# Editing a nanobody against caspase recruitment domain-containing protein 19

Target, caspase recruitment domain-containing protein 19: MTDLDDYHEQLQKDAHFLCSDQRMDTELVDRLVLQLNRIYPQILSDKEAHRFRNQSVPTKVRLAELLKHLNEKGEESCHEFYRGLHIHAEDIYYSLPSRVRQRGENT

Starting nanobody (both chains numbered sequentially): DVQLVESGGGLVQPGGSLRLSCAASESIEFILFIAWYRQGPGEQRELVAVIFLNGDKYYADSVKGRFTISRDNAKNMVYLLMSNLRPEDTAVYYCNRFSSDPWGQGTQVTVSS

Predicted starting complex, target first:
């Protein structure tokens, strides 16, 4: 059941790619933060959402801190991040190391 | 996984300088970022500085212009050069990277006259 590794582990594998990919721009990161803030139950509180949308902090730093924060929150938070990424950036989602590996195993 | 060990703390007078070191157990060449954090007495841990794989750097406003983060991939070291130190810089300083790695023991910096 390697395709079903927990989302916490998947995020650890994918973090370098996510923080390095130019397609993870300010607009996309803002969308992901808002999605995590708007779902029920909230993954990000209103205060956390304001923190991660602070434009005085470079997007790369905000993304890195967001991913670390979600990882510390636990499995559900990581899962919802992937769900949001799949919705808002399907091309990035299927390019992730965790997703390319799953495709390779199926082939 | 990579283990990070902090060192170089000590007692220093206001206006002084100190260089903290973060030693990695294995190559840091491909680590996306390594960051310094600090925690003062009774305070929450706060981000101080970040160095990314491509050499980009970030500094908290409270230390901008006084602190310099750098990395030496050949030695598997990240440094925090602290200049013009003030009593409010007194804290335990930690280095950490992304992932769920546990926090190290930190290194105490005390700025006192």
């Amino acid at each position: 059941m390697t395709d079903l590794d927990d989302y916490h582990e998947q995020l650890q594998k994918d973090a370098h790619f996510l923080c390095s990919d130019q397609r993870m721009d300010t607009e996309l990161v803002d969308r992901l933060v808002l999605q995590l803030n708007r779902i029920y139950p909230q993954i990000l509180s209103d205060k956390e959402a304001h923190r991660f949308r602070n434009q005085s902090v470079p997007t790369k730093v905000r993304l890195a801190e967001l991913l670390k924060h979600l990882n510390e929150k636990g499995e559900e938070s990581c899962h919802e991040f992937y769900r949001g990424l799949h919705i808002h950036a399907e091309d990035i989602y299927y390019s992730l190391p965790s997703r390319v590996r799953q495709r390779g195993e199926n082939t | 996984d990579v283990q990070l060990v902090e060192s170089g703390g000590g007692l220093v007078q206001p206006g002084g300088s100190l260089r903290l070191s973060c030693a990695a157990s294995e190559s840091i060449e491909f680590i996306l970022f390594i960051a310094w954090y600090r925690q003062g007495p009774g305070e929450q841990r706060e981000l101080v500085a970040v160095i990314f794989l491509n050499g980009d750097k970030y500094y908290a406003d409270s230390v901008k212009g006084r602190f310099t983060i750098s990395r030496d991939n050949a030695k598997n070291m990240v440094y925090l050069l602290m200049s013009n130190l003030r009593p409010e810089d007194t804290a335990v300083y930690y280095c950490n990277r992304f992932s769920s790695d546990p926090w190290g023991q930190g290194t105490q910096v005390t700025v006192s006259s």

Nothing was measured in a lab: every structure and effect described here was computed.

## p.Phe33Gln + p.Ser100His

Here was the takeaway for p.Phe33Gln + p.Ser100His: predicted binding deteriorated. In the starting nanobody, the first reference, Phe33 in the CDR1 loop packed against target Ala64, and Ser100 in CDR3 hydrogen-bonded to target Gln12. The variant could not be placed reliably, and neither edit could be blamed alone.

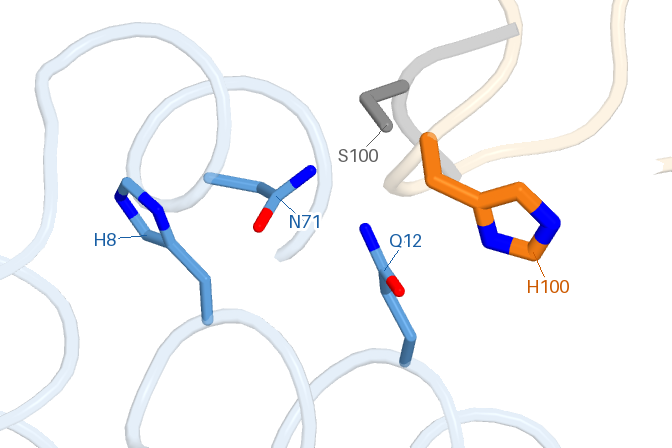
Position of p.Ser100His near target His8, Gln12 and Asn71, with the old side chain gray, the new one orange and target residues blue. In every panel, a dashed line is a polar contact in that particular model; a bond that most other predictions lack is treated as absent in the text.

## p.Ser100Pro

The edit p.Ser100Pro appeared beneficial to predicted binding. Serine's hydrogen bond to target Gln12 gave way to proline packing against Gln12 and Asn71. Proline restricts the backbone, so it may have steadied CDR3 while adding a compact contact surface. This variant became the reference.

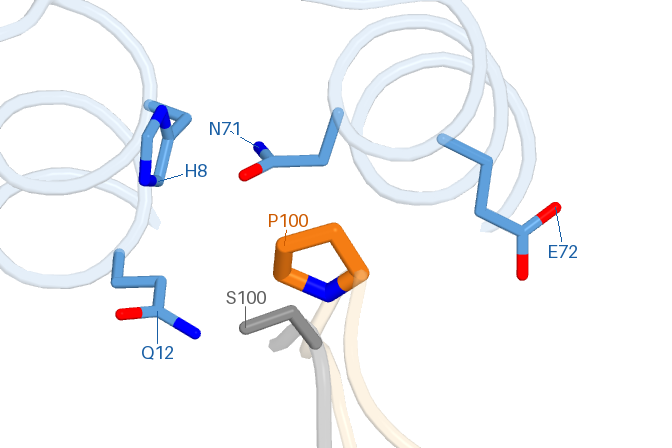
The p.Ser100Pro site with target His8, Gln12, Asn71 and Glu72.

## p.Ser99Thr + p.Pro100His

Introducing p.Ser99Thr + p.Pro100His brought a decline in predicted binding. In the reference's CDR3, Ser99 made a backbone hydrogen bond to target Lys68, and Pro100 lay against target Gln12 and Asn71. No dependable binding arrangement emerged for the variant. Both pairs containing His100 had now fared worse, which cast suspicion on histidine without isolating it.

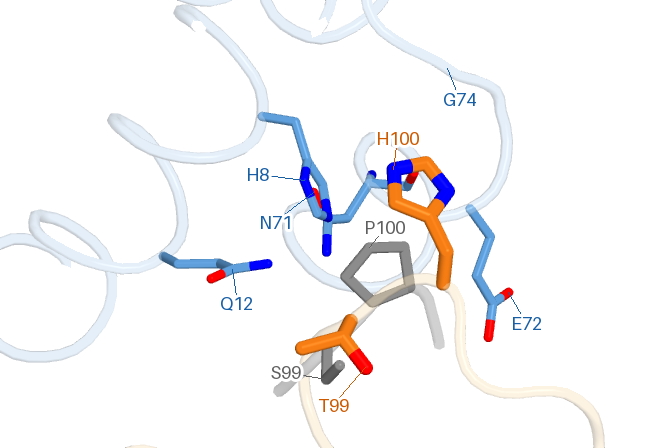
The p.Ser99Thr + p.Pro100His sites with target His8, Gln12, Asn71, Glu72 and Gly74.

## p.Phe33Trp

Under p.Phe33Trp, the modelled interaction with the target was essentially unaffected. Tryptophan rested on target Ala64 just as phenylalanine had. The small alanine apparently left room for either aromatic side chain, with no reward for extra size. The reference kept Phe33.

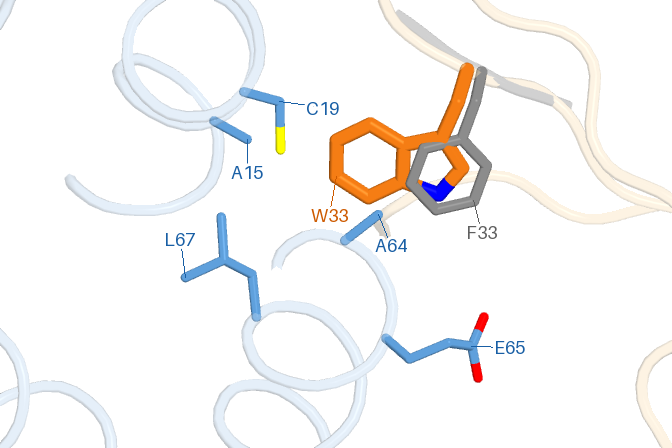
The p.Phe33Trp site with target Ala15, Cys19, Ala64, Glu65 and Leu67.

## p.Phe52Ile + p.Tyr58Glu

For p.Phe52Ile + p.Tyr58Glu, the takeaway was that predicted binding deteriorated sharply. In CDR2, Phe52 had covered target Lys60 and Val61, while Tyr58 covered target Pro58 and Val61. With both rings gone, the variant's placement was uncertain. A smaller side chain and a charged one probably suited this largely nonpolar patch poorly.

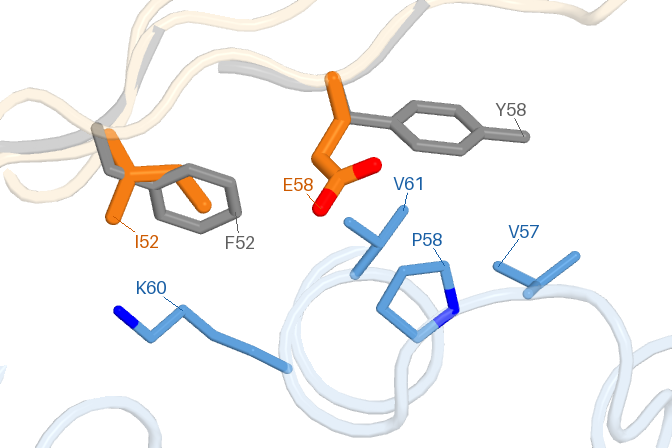
The p.Phe52Ile + p.Tyr58Glu variant laid onto the earlier design's pose, with target Val57, Pro58, Lys60 and Val61.

## p.Phe52Gln

The edit p.Phe52Gln appeared severely detrimental to computed binding. The reference's ring had packed on target Lys60 and Val61, whereas the glutamine variant had no trustworthy fit. A flexible, polar side chain was presumably a poor partner for valine and the hydrocarbon stem of lysine.

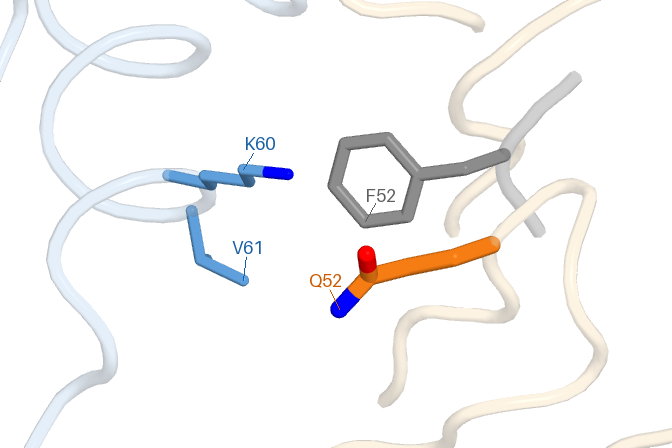
The p.Phe52Gln site with target Lys60 and Val61.

## p.Asn54Asp

Introducing p.Asn54Asp gave an improvement in predicted binding. Asn54 in CDR2 had only grazed target Lys60, but aspartate formed a salt bridge with it. The two side chains are nearly the same shape, so the negative charge was the likely cause. Nanobody Asn96 also gained packing against target Lys68. This variant became the reference.

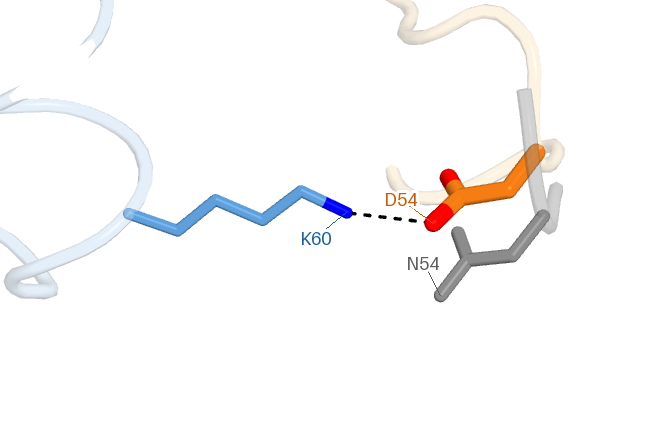
The p.Asn54Asp site with target Lys60.

## p.Ser99Thr + p.Asp101Thr

With p.Ser99Thr + p.Asp101Thr, interaction with the target was predicted to be favoured. In CDR3, Ser99 had brushed target Asn71, and Thr99 instead brushed target Gln12 and Lys68. Position 101 made no stable contact before or after.

Nanobody Pro100 settled against target Asn71, while nanobody Tyr37 lost its packing on target Lys68 and nanobody Phe98 lost target Leu11 and Asn71. These shifts did not clearly explain the gain, and neither edit could take sole credit. Both entered the reference.

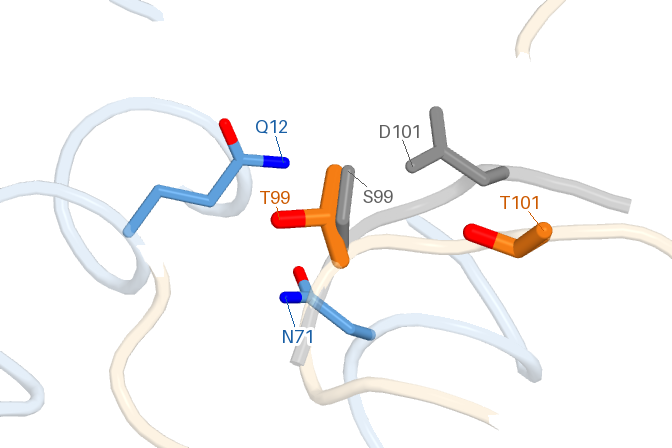
The p.Ser99Thr + p.Asp101Thr sites with target Gln12 and Asn71.

## p.Phe98Trp

Here was the takeaway for p.Phe98Trp: modelled binding deteriorated. Phe98 in CDR3 nestled among the target's helical residues Gln12, Ala15, Leu67 and Lys68. Tryptophan kept these contacts and also reached target Leu11 and Asn71. Touching more did not help, perhaps because the site was already filled. The reference was unchanged.

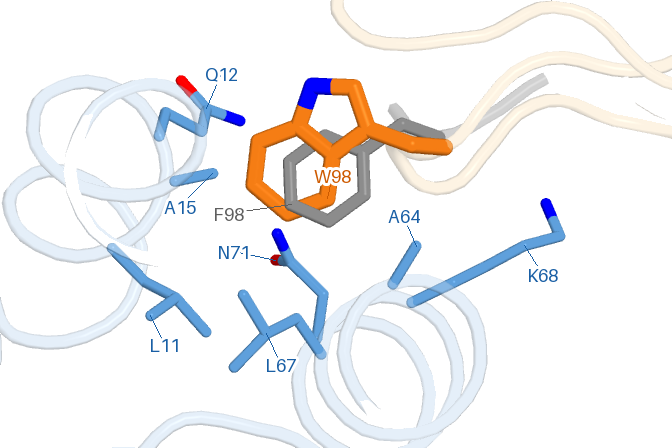
The p.Phe98Trp site with target Leu11, Gln12, Ala15, Ala64, Leu67, Lys68 and Asn71.

## p.Phe30Gly

The edit p.Phe30Gly appeared inconsequential for predicted binding. Neither phenylalanine nor glycine at this CDR1 position made lasting contact with the target, which probably explained why a whole ring could go unmissed. The edit was not carried forward.

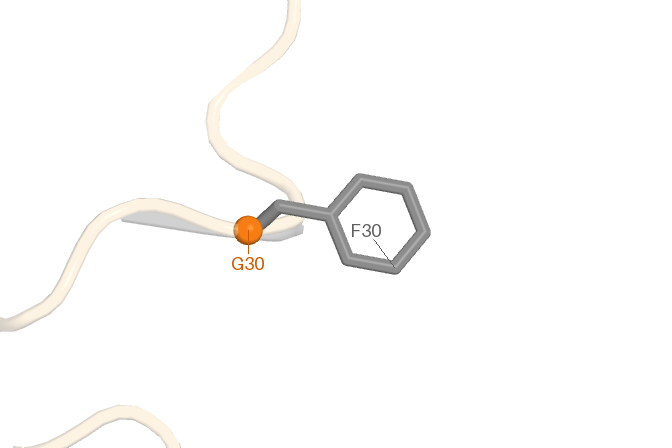
The p.Phe30Gly site, with no target residue close enough to be drawn.

## p.Pro100Gly

Introducing p.Pro100Gly produced a decline in computed binding. Proline had packed against target Asn71, whereas glycine held no steady contact. Glycine also loosens a backbone, so the result fitted the idea that proline supplied both surface and stiffness to CDR3. Pro100 stayed.

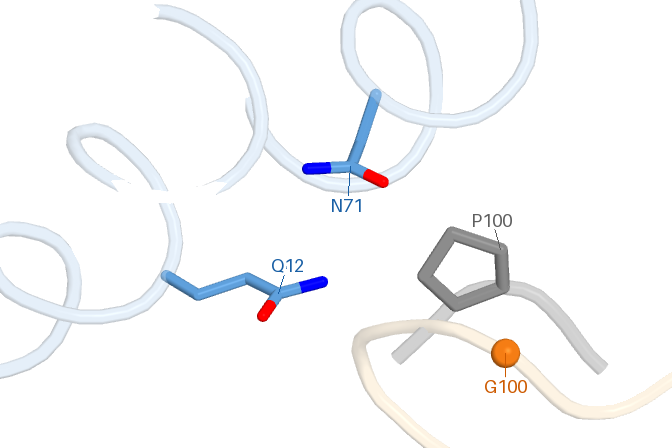
The p.Pro100Gly site with target Gln12 and Asn71.

## p.Phe33Leu

Under p.Phe33Leu, the modelled interaction was disfavoured. Phe33 in the reference packed against target Ala64 and Lys68, but leucine only skimmed Ala64. Nanobody Asn96 also lost its hydrogen bond to target Lys68. Since tryptophan had been tolerated, this position seemed to need the reach of an aromatic ring as well as hydrophobicity.

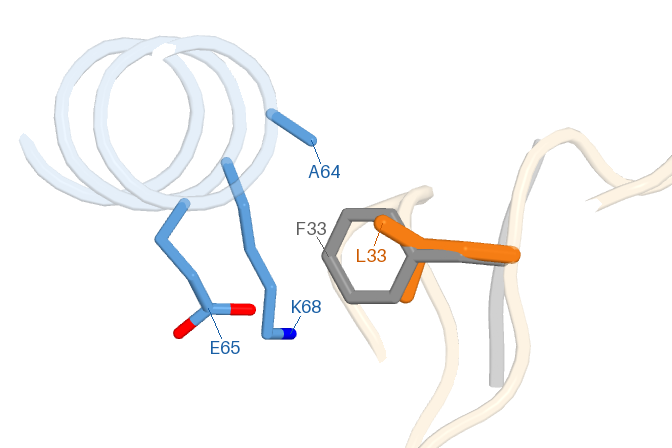
The p.Phe33Leu site with target Ala64, Glu65 and Lys68.

## p.Arg97Tyr

The takeaway for p.Arg97Tyr was that predicted binding deteriorated. Arg97 in CDR3 had made a backbone hydrogen bond to target Lys68, which tyrosine hardly touched. Nanobody Phe98 gained packing on target Leu11, evidently without making up the loss. The new side chain may have shifted the loop and so broken a main-chain bond.

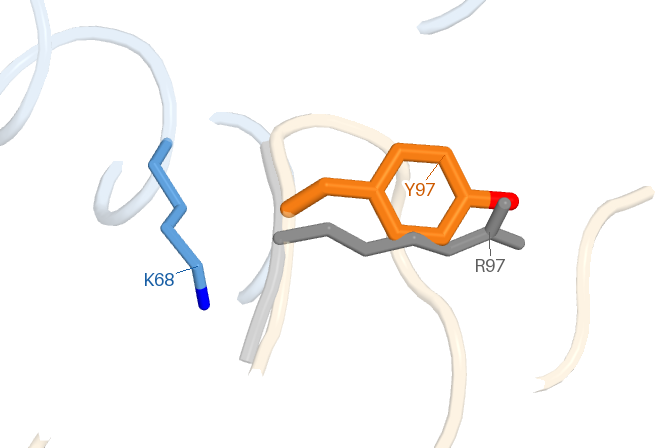
The p.Arg97Tyr site with target Lys68.

## p.Phe52Trp

The edit p.Phe52Trp appeared highly detrimental to modelled binding. Phenylalanine had packed on target Lys60, Val61 and Ala64, and tryptophan lost Ala64. Elsewhere, nanobody Leu32 and Asn96 lost their packing on target Cys19 and Lys68, respectively. The bulkier ring may have unseated the nanobody. Together with the glutamine result, this suggested that both shape and nonpolar character mattered at position 52.

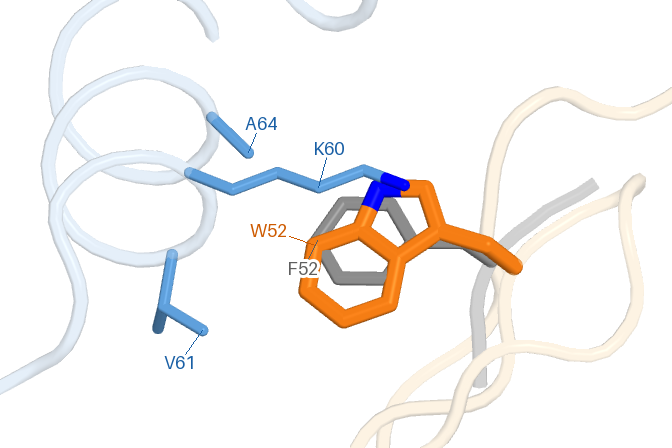
The p.Phe52Trp site with target Lys60, Val61 and Ala64.

## p.Glu29Ala + p.Phe98Trp

Introducing p.Glu29Ala + p.Phe98Trp led to a decline in predicted binding. Position 29 in CDR1 had no persistent target contact as either residue. Trp98 kept target Gln12, Ala15 and Leu67 and added Leu11 and Asn71, but gave up Lys68. Tryptophan had already fared worse alone, making it the likelier cause.

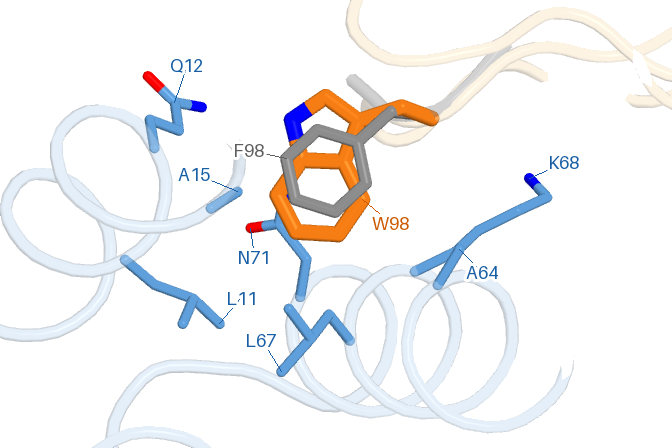
The p.Phe98Trp site in this variant, with target Leu11, Gln12, Ala15, Ala64, Leu67, Lys68 and Asn71.

## p.Phe98Tyr

With p.Phe98Tyr, interaction with the target was computed to be disfavoured. Tyrosine preserved the ring's packing and added hydrogen bonds to target Asn71 and the backbone of target Leu11, but nanobody Asn96 stopped packing on target Lys68. As with tryptophan, a larger side chain may have crowded the site, and the new bonds may not have repaid the cost of burying a hydroxyl.

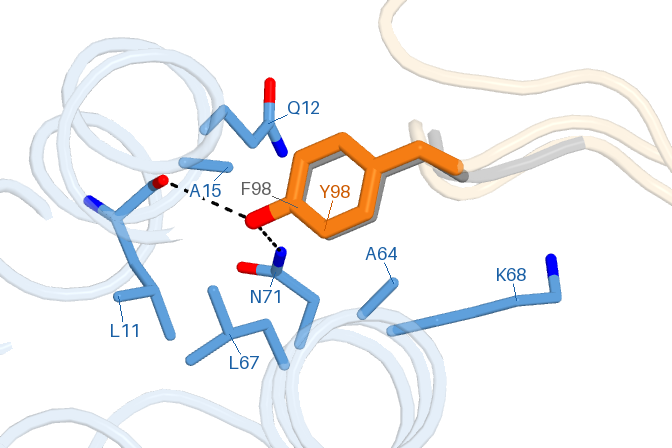
The p.Phe98Tyr site with target Leu11, Gln12, Ala15, Ala64, Leu67, Lys68 and Asn71.

## p.Tyr58Val

Here was the takeaway for p.Tyr58Val: predicted binding deteriorated steeply. Tyr58 had spanned target Val57, Pro58 and Val61, and the shorter valine missed Val57. Nanobody Leu47 and Pro100 picked up target Val61 and Glu72, respectively, but nanobody Leu32 lost target Cys19, and nanobody Asn96 lost its hydrogen bond and packing with target Lys68. Such scattered changes suggested that tyrosine had helped position the whole nanobody.

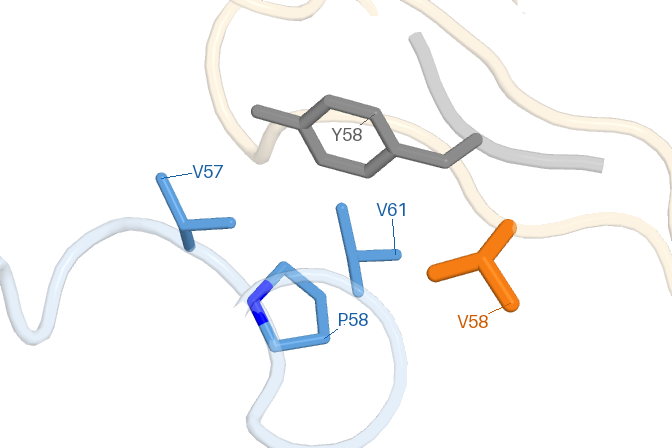
The p.Tyr58Val site with target Val57, Pro58 and Val61.

## The final design

The best design carried p.Asn54Asp + p.Ser99Thr + p.Pro100 in place of serine, together with p.Asp101Thr. Its predicted binding was far better than the starting nanobody's, and its modelled interface was moderately confident.

Final sequence: DVQLVESGGGLVQPGGSLRLSCAASESIEFILFIAWYRQGPGEQRELVAVIFLDGDKYYADSVKGRFTISRDNAKNMVYLLMSNLRPEDTAVYYCNRFTPTPWGQGTQVTVSS

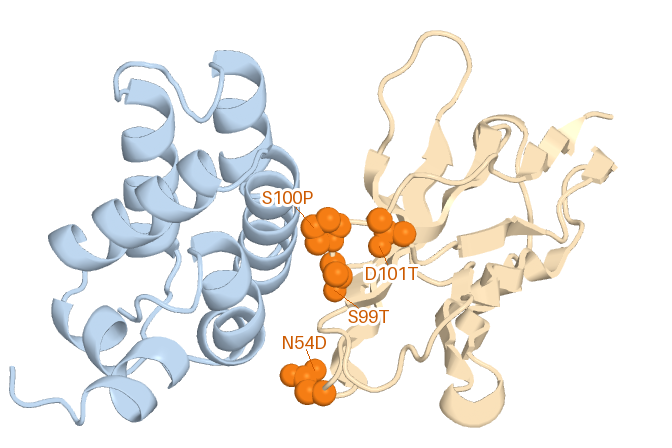
The whole final complex, with the target pale blue, the nanobody pale orange and side chains that differ from the start as orange spheres.

## What this target wanted from a binder

The predictions favoured well-fitted aromatic side chains on the nanobody: Phe52 over target Lys60, Val61 and Ala64, Tyr58 over target Val57, Pro58 and Val61, and Phe98 among target Gln12, Ala15, Leu67 and Lys68. Nanobody position 33, against target Ala64, accepted phenylalanine or tryptophan.

Around these rings, they favoured a negative charge at nanobody position 54, where aspartate joined Asp56 in pairing with target Lys60, and proline at 100 beside target Asn71. Thr99 and Thr101 were supported only as a pair. Hydrogen bonds from nanobody Asn96 and Arg97 to target Lys68 seemed worth preserving.

The predictions argued against replacing Phe52, shortening Tyr58, enlarging Phe98, or placing leucine at 33, tyrosine at 97 or glycine at 100, and less directly against histidine at 100. Extra contacts were no guarantee of better predicted binding where phenylalanine already fitted.